User: The target is the peptide/nickel transport system substrate-binding protein from Mesorhizobium tianshanense.

Target sequence: MVGERLVGVDSRLNPVPMLAKNWEPVNNKIDGWVFKLRRGVEFHNGKSLTAKDVVFTLNRLRDPASQSPLRVLLEHISDITENDPHTLRFTLSRPDADFPPLLAQDRFYIFPDRGLLDL

Starting minibinder: SAEEFFQELLEESGGNLTVAKIGFIIAAAAGLEATKDDPELQKEVERNIERMVKLFLEEFKKQQQ

Folding the sequences together gives this model.
Amino acid sequence: MVGERLVGVDSRLNPVPMLAKNWEPVNNKIDGWVFKLRRGVEFHNGKSLTAKDVVFTLNRLRDPASQSPLRVLLEHISDITENDPHTLRFTLSRPDADFPPLLAQDRFYIFPDRGLLDL
Amino acid sequence: SAEEFFQELLEESGGNLTVAKIGFIIAAAAGLEATKDDPELQKEVERNIERMVKLFLEEFKKQQQ
């Protein structure tokens, strides 16, 4: 199930293939989720992806003054924090759906080997 | 296509739309960070984010029916 590469596309132009490898609820409520990022993901500029970079960017985009198209998906996320350089925690102000918080999946990969530039 | 990417993301998330959404949000932040010094690429990433947001909103509406 692991995607190897984008079809005919230079993977260095696709900055975020398979960013997270698993997720789990934080507690028995469905208002907290922990995502673990893949290690060793580098952008074409040589910079490594870290949880801190993600947190900084998303918190900026959550600001009510932001004009980002992503902001509508961030509406019900009340907190985004880094647990360590490769672990993120998302807190929802309310559940999005009826999915139970108990589900944890190891070896989960967010993306096949393609990114936002290859849509 | 954005539709193909959305379906792949949903499948990798075990069909959990909330997990798929958060995974996409992480990817979007990474893509925006990776392209911040290249305005043309950043515009393309933002356009693709917008396409994906529309797909997520449509899917959330379907699950409310």

Advisor: All structures and effects described here are model predictions, plausible but unverified by experiment.

User: What do p.Ile22Thr and p.Phe60Tyr do to the binder?

Advisor: They are predicted to destabilize the complex greatly, leaving no reliable pose. Binder Ile22 sits against target Trp33, Phe35 and Phe90, aromatics that probably suit small, polar threonine poorly. Tyr60 may also contribute.

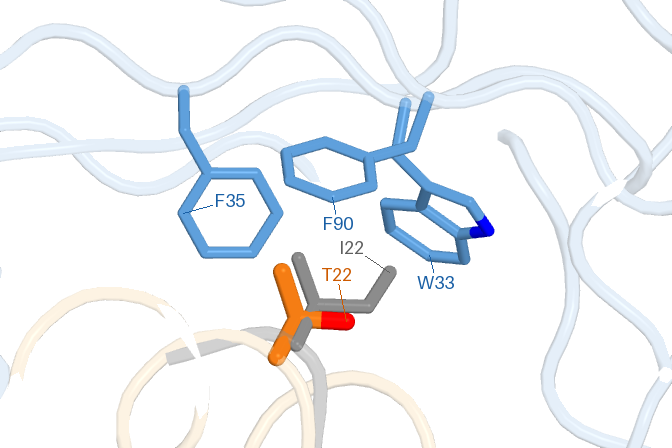
p.Ile22Thr overlaid on the reference pose near target Trp33, Phe35 and Phe90, with the old side chain gray, the new orange and the target blue. Throughout, dashed lines are the polar contacts of just the one model drawn; a bond that most other predictions lack is treated as absent in the text.

User: And p.Ser13Gly, p.Ala34Met, p.Ile49Leu and p.Leu57Val?

Advisor: Strong destabilization is predicted. Binder Met34 and Val57 keep their partners, but position 49 trades target Pro69 and Leu70 for Leu116. Glycine may also weaken the first helix.

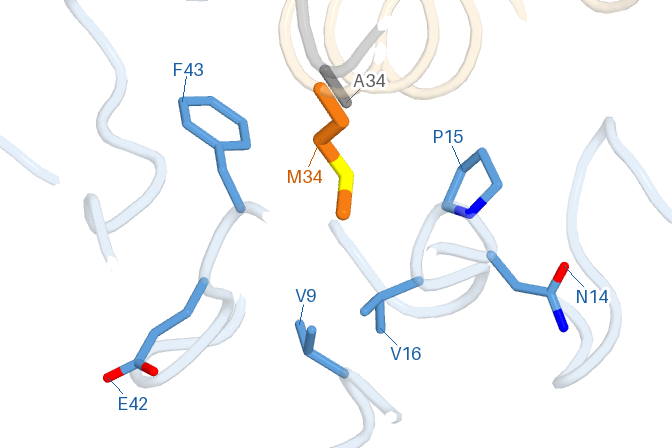
p.Ala34Met beside target Phe43.

User: What about p.Ala27His with p.Ile49Met?

Advisor: The pair is predicted to destabilize the complex severely, with no dependable placement. Binder Ala27 lies against target Phe111, where histidine may not fit, though Met49 could share the blame.

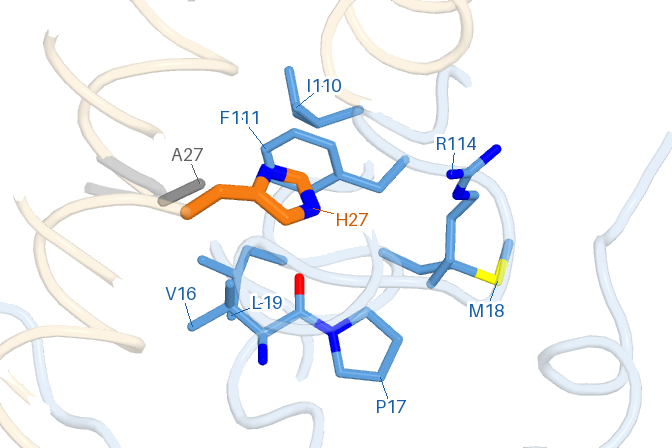
p.Ala27His overlaid on the reference pose near target Phe111.

User: How do p.Ile25Leu and p.Gly31Ala fare?

Advisor: Predicted stability is essentially unchanged, so the starting design remains the reference. Binder Leu25 keeps target Leu58 and Leu74 but loses Leu73, while Ala31 only grazes target Leu116.

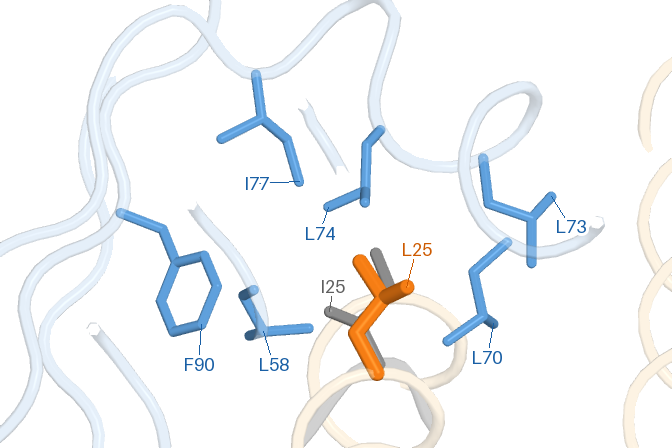
p.Ile25Leu among target Leu58, Leu73 and Leu74.

User: And p.Ile25Leu with p.Ala30Ile?

Advisor: This candidate is predicted to stabilize the complex and becomes the reference. Binder position 30, on the second helix, keeps target Leu49 and exchanges Phe43 for Val16. Since Leu25 brings no gain alongside Ala31, the likelier cause is isoleucine filling more of this hydrophobic patch.

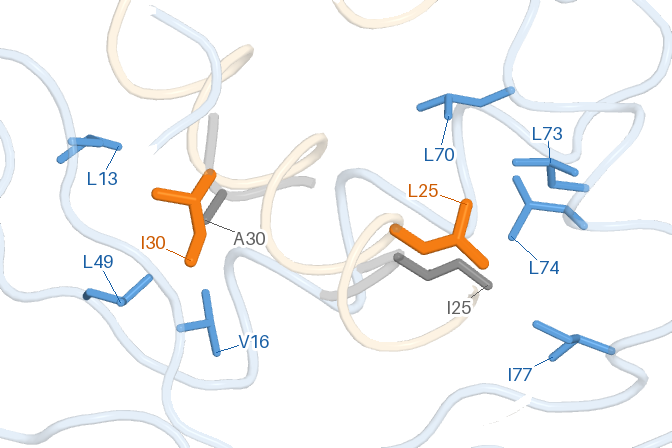
p.Ile25Leu and p.Ala30Ile with target Val16, Leu49 and Leu74.

User: What follows from p.Glu12Asn, p.Ile22Thr, p.Leu25Arg and p.Ile49Met?

Advisor: They are predicted to destabilize the complex heavily, and the pose becomes uncertain. Binder Glu12 normally meets target Ile110, Phe111 and Pro112, but the stronger suspects are polar Thr22 and charged Arg25 at hydrophobic sites.

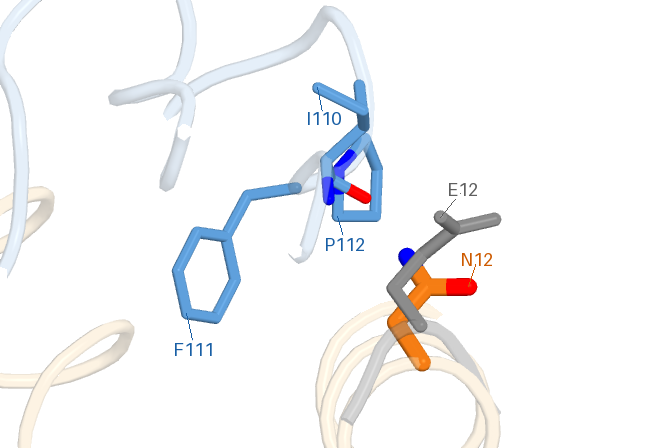
p.Glu12Asn overlaid on the reference pose near target Ile110, Phe111 and Pro112.

User: What about p.Ala2Phe, p.Val19Leu, p.Ile30Ala and p.Asn48Asp?

Advisor: A large destabilization is predicted. The binder shifts, and its position 19 moves from target Trp33 and Phe35 to Trp23 and Phe99. Binder Asp48 forms a salt bridge with target Arg114, but asparagine's hydrogen bond to the target Leu116 backbone disappears, as does binder Glu8's bridge to Arg114.

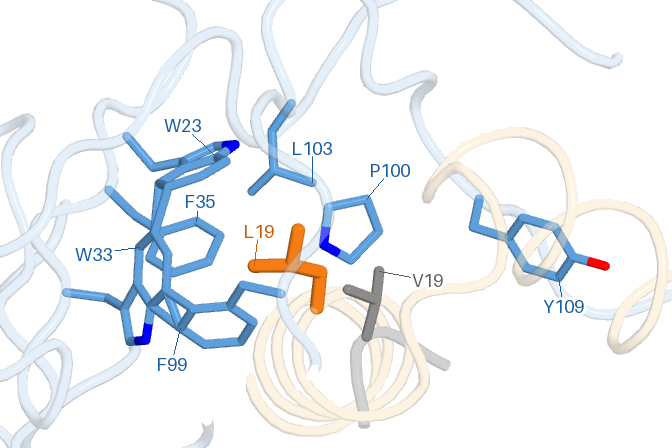
p.Val19Leu among target Trp23, Trp33, Phe35 and Phe99.

User: And p.Phe5Met, p.Ser13Thr, p.Val19Ile and p.Leu25Lys?

Advisor: These are predicted to destabilize the complex sharply, with no convincing pose. Binder Lys25 would bury a charge against target Leu58 and Leu74. Removing binder Phe5's ring from target Pro112, Arg114, Leu116 and Leu119 may also matter.

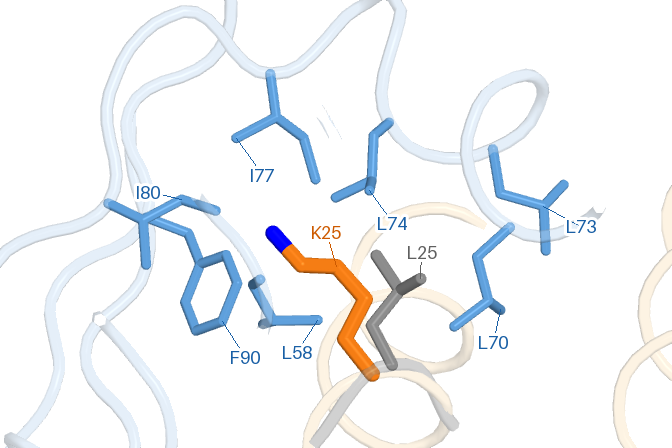
p.Leu25Lys overlaid on the reference pose near target Leu58 and Leu74.

User: How about p.Glu4Val, p.Leu41Glu, p.Glu44Asp and p.Phe56Lys?

Advisor: The complex is predicted to be greatly destabilized. The binder docks differently, its Glu41 pairing with target Arg114, while its positions 44 and 56 leave target Leu117 and Leu73. The new salt bridge apparently cannot compensate.

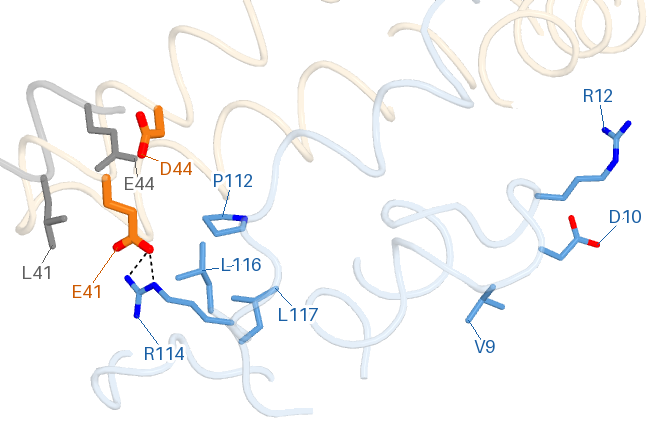
p.Leu41Glu and p.Glu44Asp near target Arg114 and Leu117.

User: What do p.Glu12Ala and p.Phe24Lys do?

Advisor: They are predicted to destabilize the complex strongly, leaving the binder's position unresolved. Binder Phe24 covers target Leu70, Leu73 and Leu116, an oily surface probably ill suited to lysine. Ala12's share is unknown.

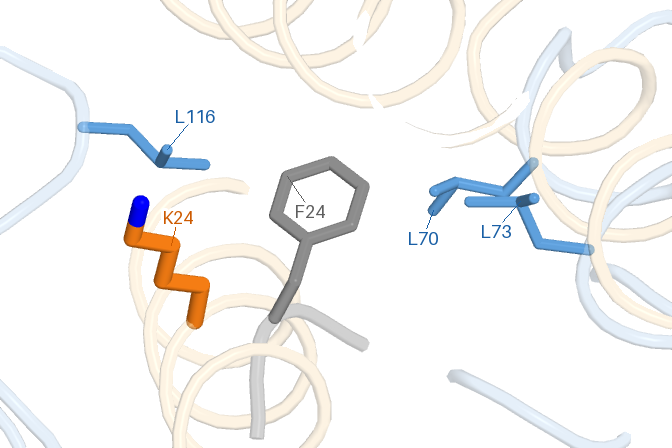
p.Phe24Lys overlaid on the reference pose near target Leu70, Leu73 and Leu116.

User: And p.Ala2Tyr, p.Val19Arg, p.Leu25Tyr and p.Ala34Leu?

Advisor: Severe destabilization is predicted, without a trustworthy pose. Binder Val19 nestles against target Trp33 and Phe35, where arginine would add bulk and charge. Binder Tyr25 may likewise crowd target Leu58 and Leu74.

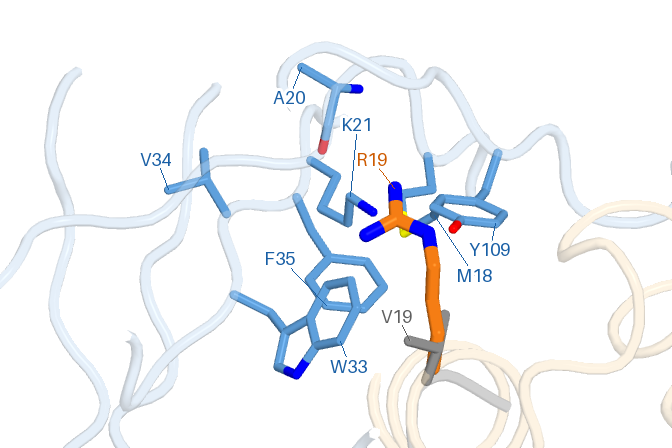
p.Val19Arg overlaid on the reference pose near target Trp33 and Phe35.

User: What about p.Ala29Val, p.Leu41Ala, p.Val45Ile and p.Phe56Arg?

Advisor: The set is predicted to destabilize the complex greatly, and no clear pose emerges. Binder Ala29 fits against target Val54, Thr57 and Leu58, perhaps too closely for valine, while Arg56 replaces a ring resting on target Leu73.

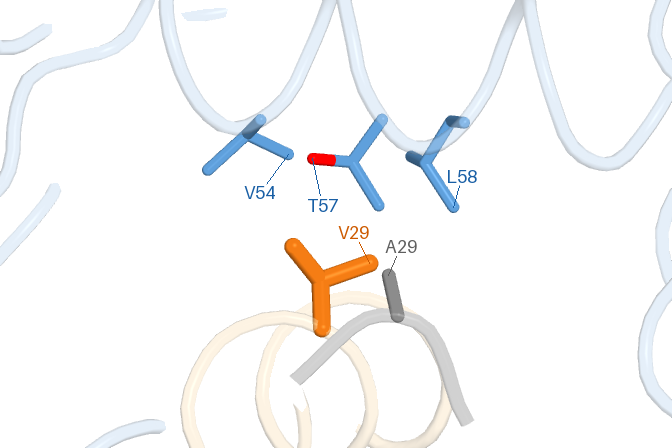
p.Ala29Val beside target Val54, Thr57 and Leu58.

User: How do p.Glu4Ser, p.Ile22Val, p.Glu44Asn and p.Val53Tyr fare?

Advisor: They are predicted to destabilize the complex substantially. The binder shifts, with its Val22 losing target Trp33, its Tyr53 losing target Leu70 and its Asn44 losing target Leu117. Even hydrophobic valine may be too short at position 22.

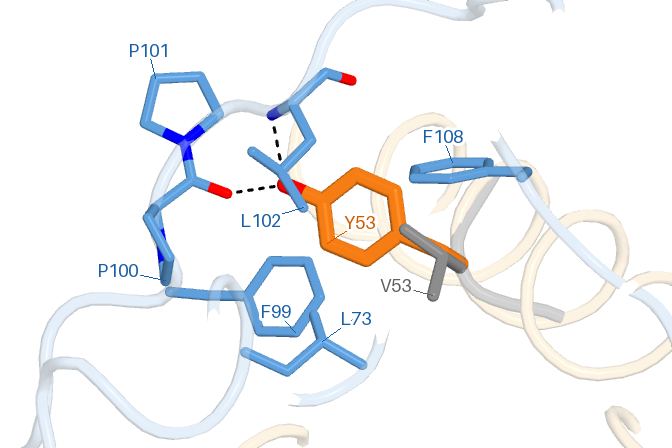
p.Val53Tyr near target Leu73, with the old binder overlaid on the new pose.

User: And p.Leu9Val with p.Phe24Glu?

Advisor: Major destabilization is predicted. Binder Val9 no longer reaches target Phe111, and Glu24 abandons target Leu70, Leu73 and Leu116. The pose moves and binder Phe5 loses contacts too, suggesting that these hydrophobic residues support one another.

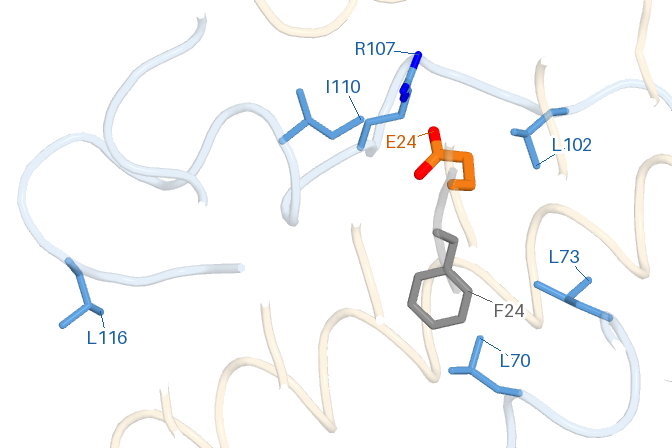
p.Phe24Glu with target Leu70, Leu73, Ile110 and Leu116.

User: What about p.Leu41Val and p.Glu44Val?

Advisor: They are predicted to destabilize the complex drastically, leaving its arrangement uncertain. The original residues' modest contacts with target Leu117 hardly explain this. Valine's low helix propensity might weaken the binder's third helix.

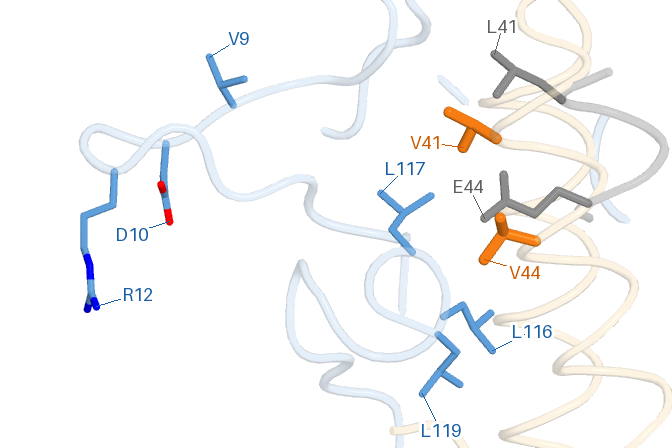
p.Leu41Val and p.Glu44Val near target Leu117.

User: And p.Thr18His, p.Leu25Asn, p.Asp37Asn and p.Val53Phe?

Advisor: The complex is predicted to be strongly destabilized, with no credible pose. Binder Thr18's hydrogen bond to target Asp96 is at risk, and Asn25 would put an amide against target Leu58 and Leu74, probably without hydrogen-bonding partners.

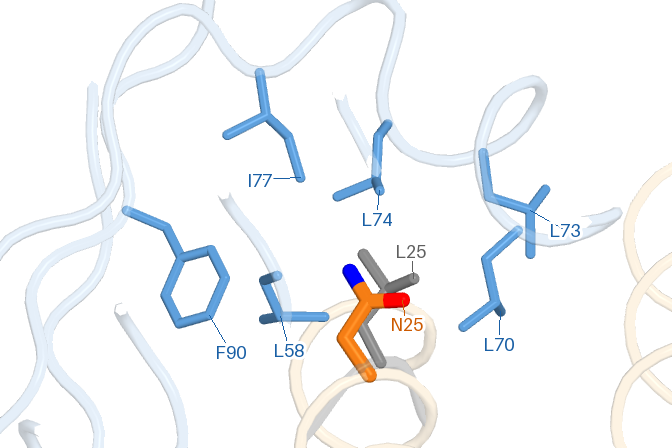
p.Leu25Asn overlaid on the reference pose near target Leu58 and Leu74.

User: What happens with p.Phe5Asp, p.Phe24Trp, p.Ile30Tyr and p.Phe56Tyr?

Advisor: They are predicted to destabilize the complex greatly, and the binder cannot be placed reliably. Its Asp5 removes a ring from target Leu116 and Leu119, while its Tyr30 may overfill the space beside target Val16 and Leu49.

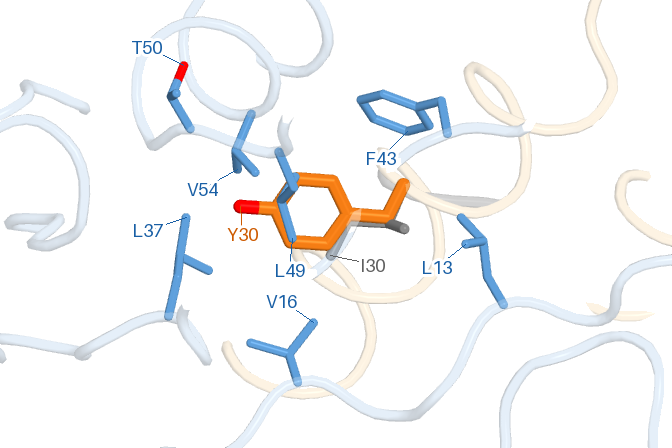
p.Ile30Tyr overlaid on the reference pose near target Val16 and Leu49.

User: How about p.Ser13Ala, p.Lys21Met, p.Phe60Met and p.Gln64Ser?

Advisor: This candidate is predicted to stabilize the complex and becomes the reference. Binder Met21 gives up lysine's hydrogen bond to the target Leu73 backbone but extends its packing from Leu73 to His76 and Ile77. Binder Met60 reaches target Leu73 and His76, where phenylalanine has no lasting contact. Ala13 and Ser64 contribute little or no contact, so the flexible, nonpolar methionines plausibly explain the gain, though neither is tested alone.

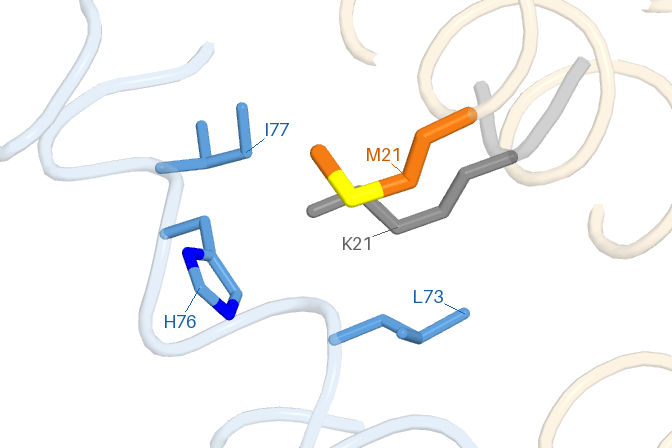
p.Lys21Met against target Leu73, His76 and Ile77.

User: And p.Met21Ile, p.Phe24Tyr, p.Ala29Met and p.Leu32Gln?

Advisor: They are predicted to destabilize the complex strongly. Binder Ile21 loses target His76 and Ile77, and Tyr24 loses target Leu73. Binder Met29 keeps alanine's partners, but its bulk may push the helix outward, since binder Ile26 loses target Phe35 and Val54.

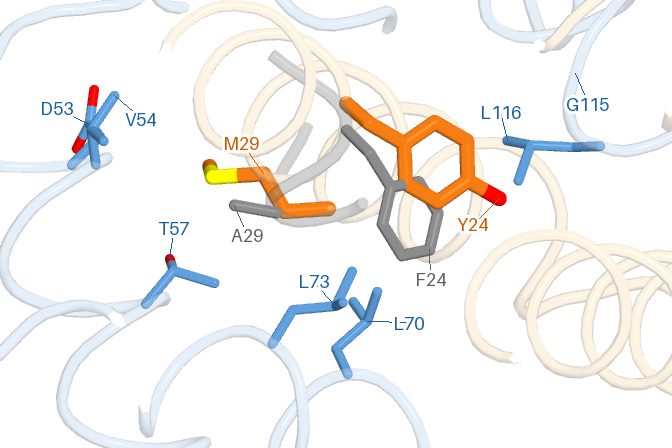
p.Ala29Met and p.Phe24Tyr near target Val54, Thr57, Leu70 and Leu73.

User: Which design is best overall?

Advisor: The one carrying p.Ser13Ala, p.Lys21Met, p.Ile25Leu, p.Ala30Ile, p.Phe60Met and p.Gln64Ser. Its complex is predicted to be far more stable than the starting one, with a confidently modelled interface.

Final sequence: SAEEFFQELLEEAGGNLTVAMIGFLIAAAIGLEATKDDPELQKEVERNIERMVKLFLEEMKKQSQ

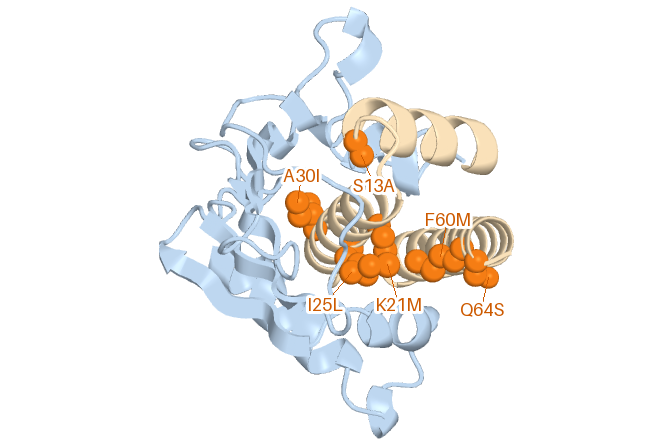
The final complex, with the target pale blue, the binder pale orange and the changed side chains as orange spheres.

User: What does this target want from a binder?

Advisor: The predictions favor a closely fitted hydrophobic face on the binder's second helix. Its Val19, Ile22 and Ile26 meet the target's aromatic cluster of Trp33, Phe35 and Phe90, and its Phe24 covers target Leu70 and Leu73. Binder position 25 takes leucine or isoleucine, position 29 appears to need a small residue, and position 30 favors isoleucine beside target Leu49. Methionines at binder positions 21 and 60 extend the packing to target His76. At the edge, binder Glu8 pairs with target Arg114, and binder Asn48 hydrogen-bonds to the target Leu116 backbone.

The predictions disfavor charged or polar side chains at binder positions 19, 22, 24 and 25, extra bulk at 27 and 29, and trading hydrophobic packing for salt bridges. Because these substitutions come in groups, each individual preference remains an inference.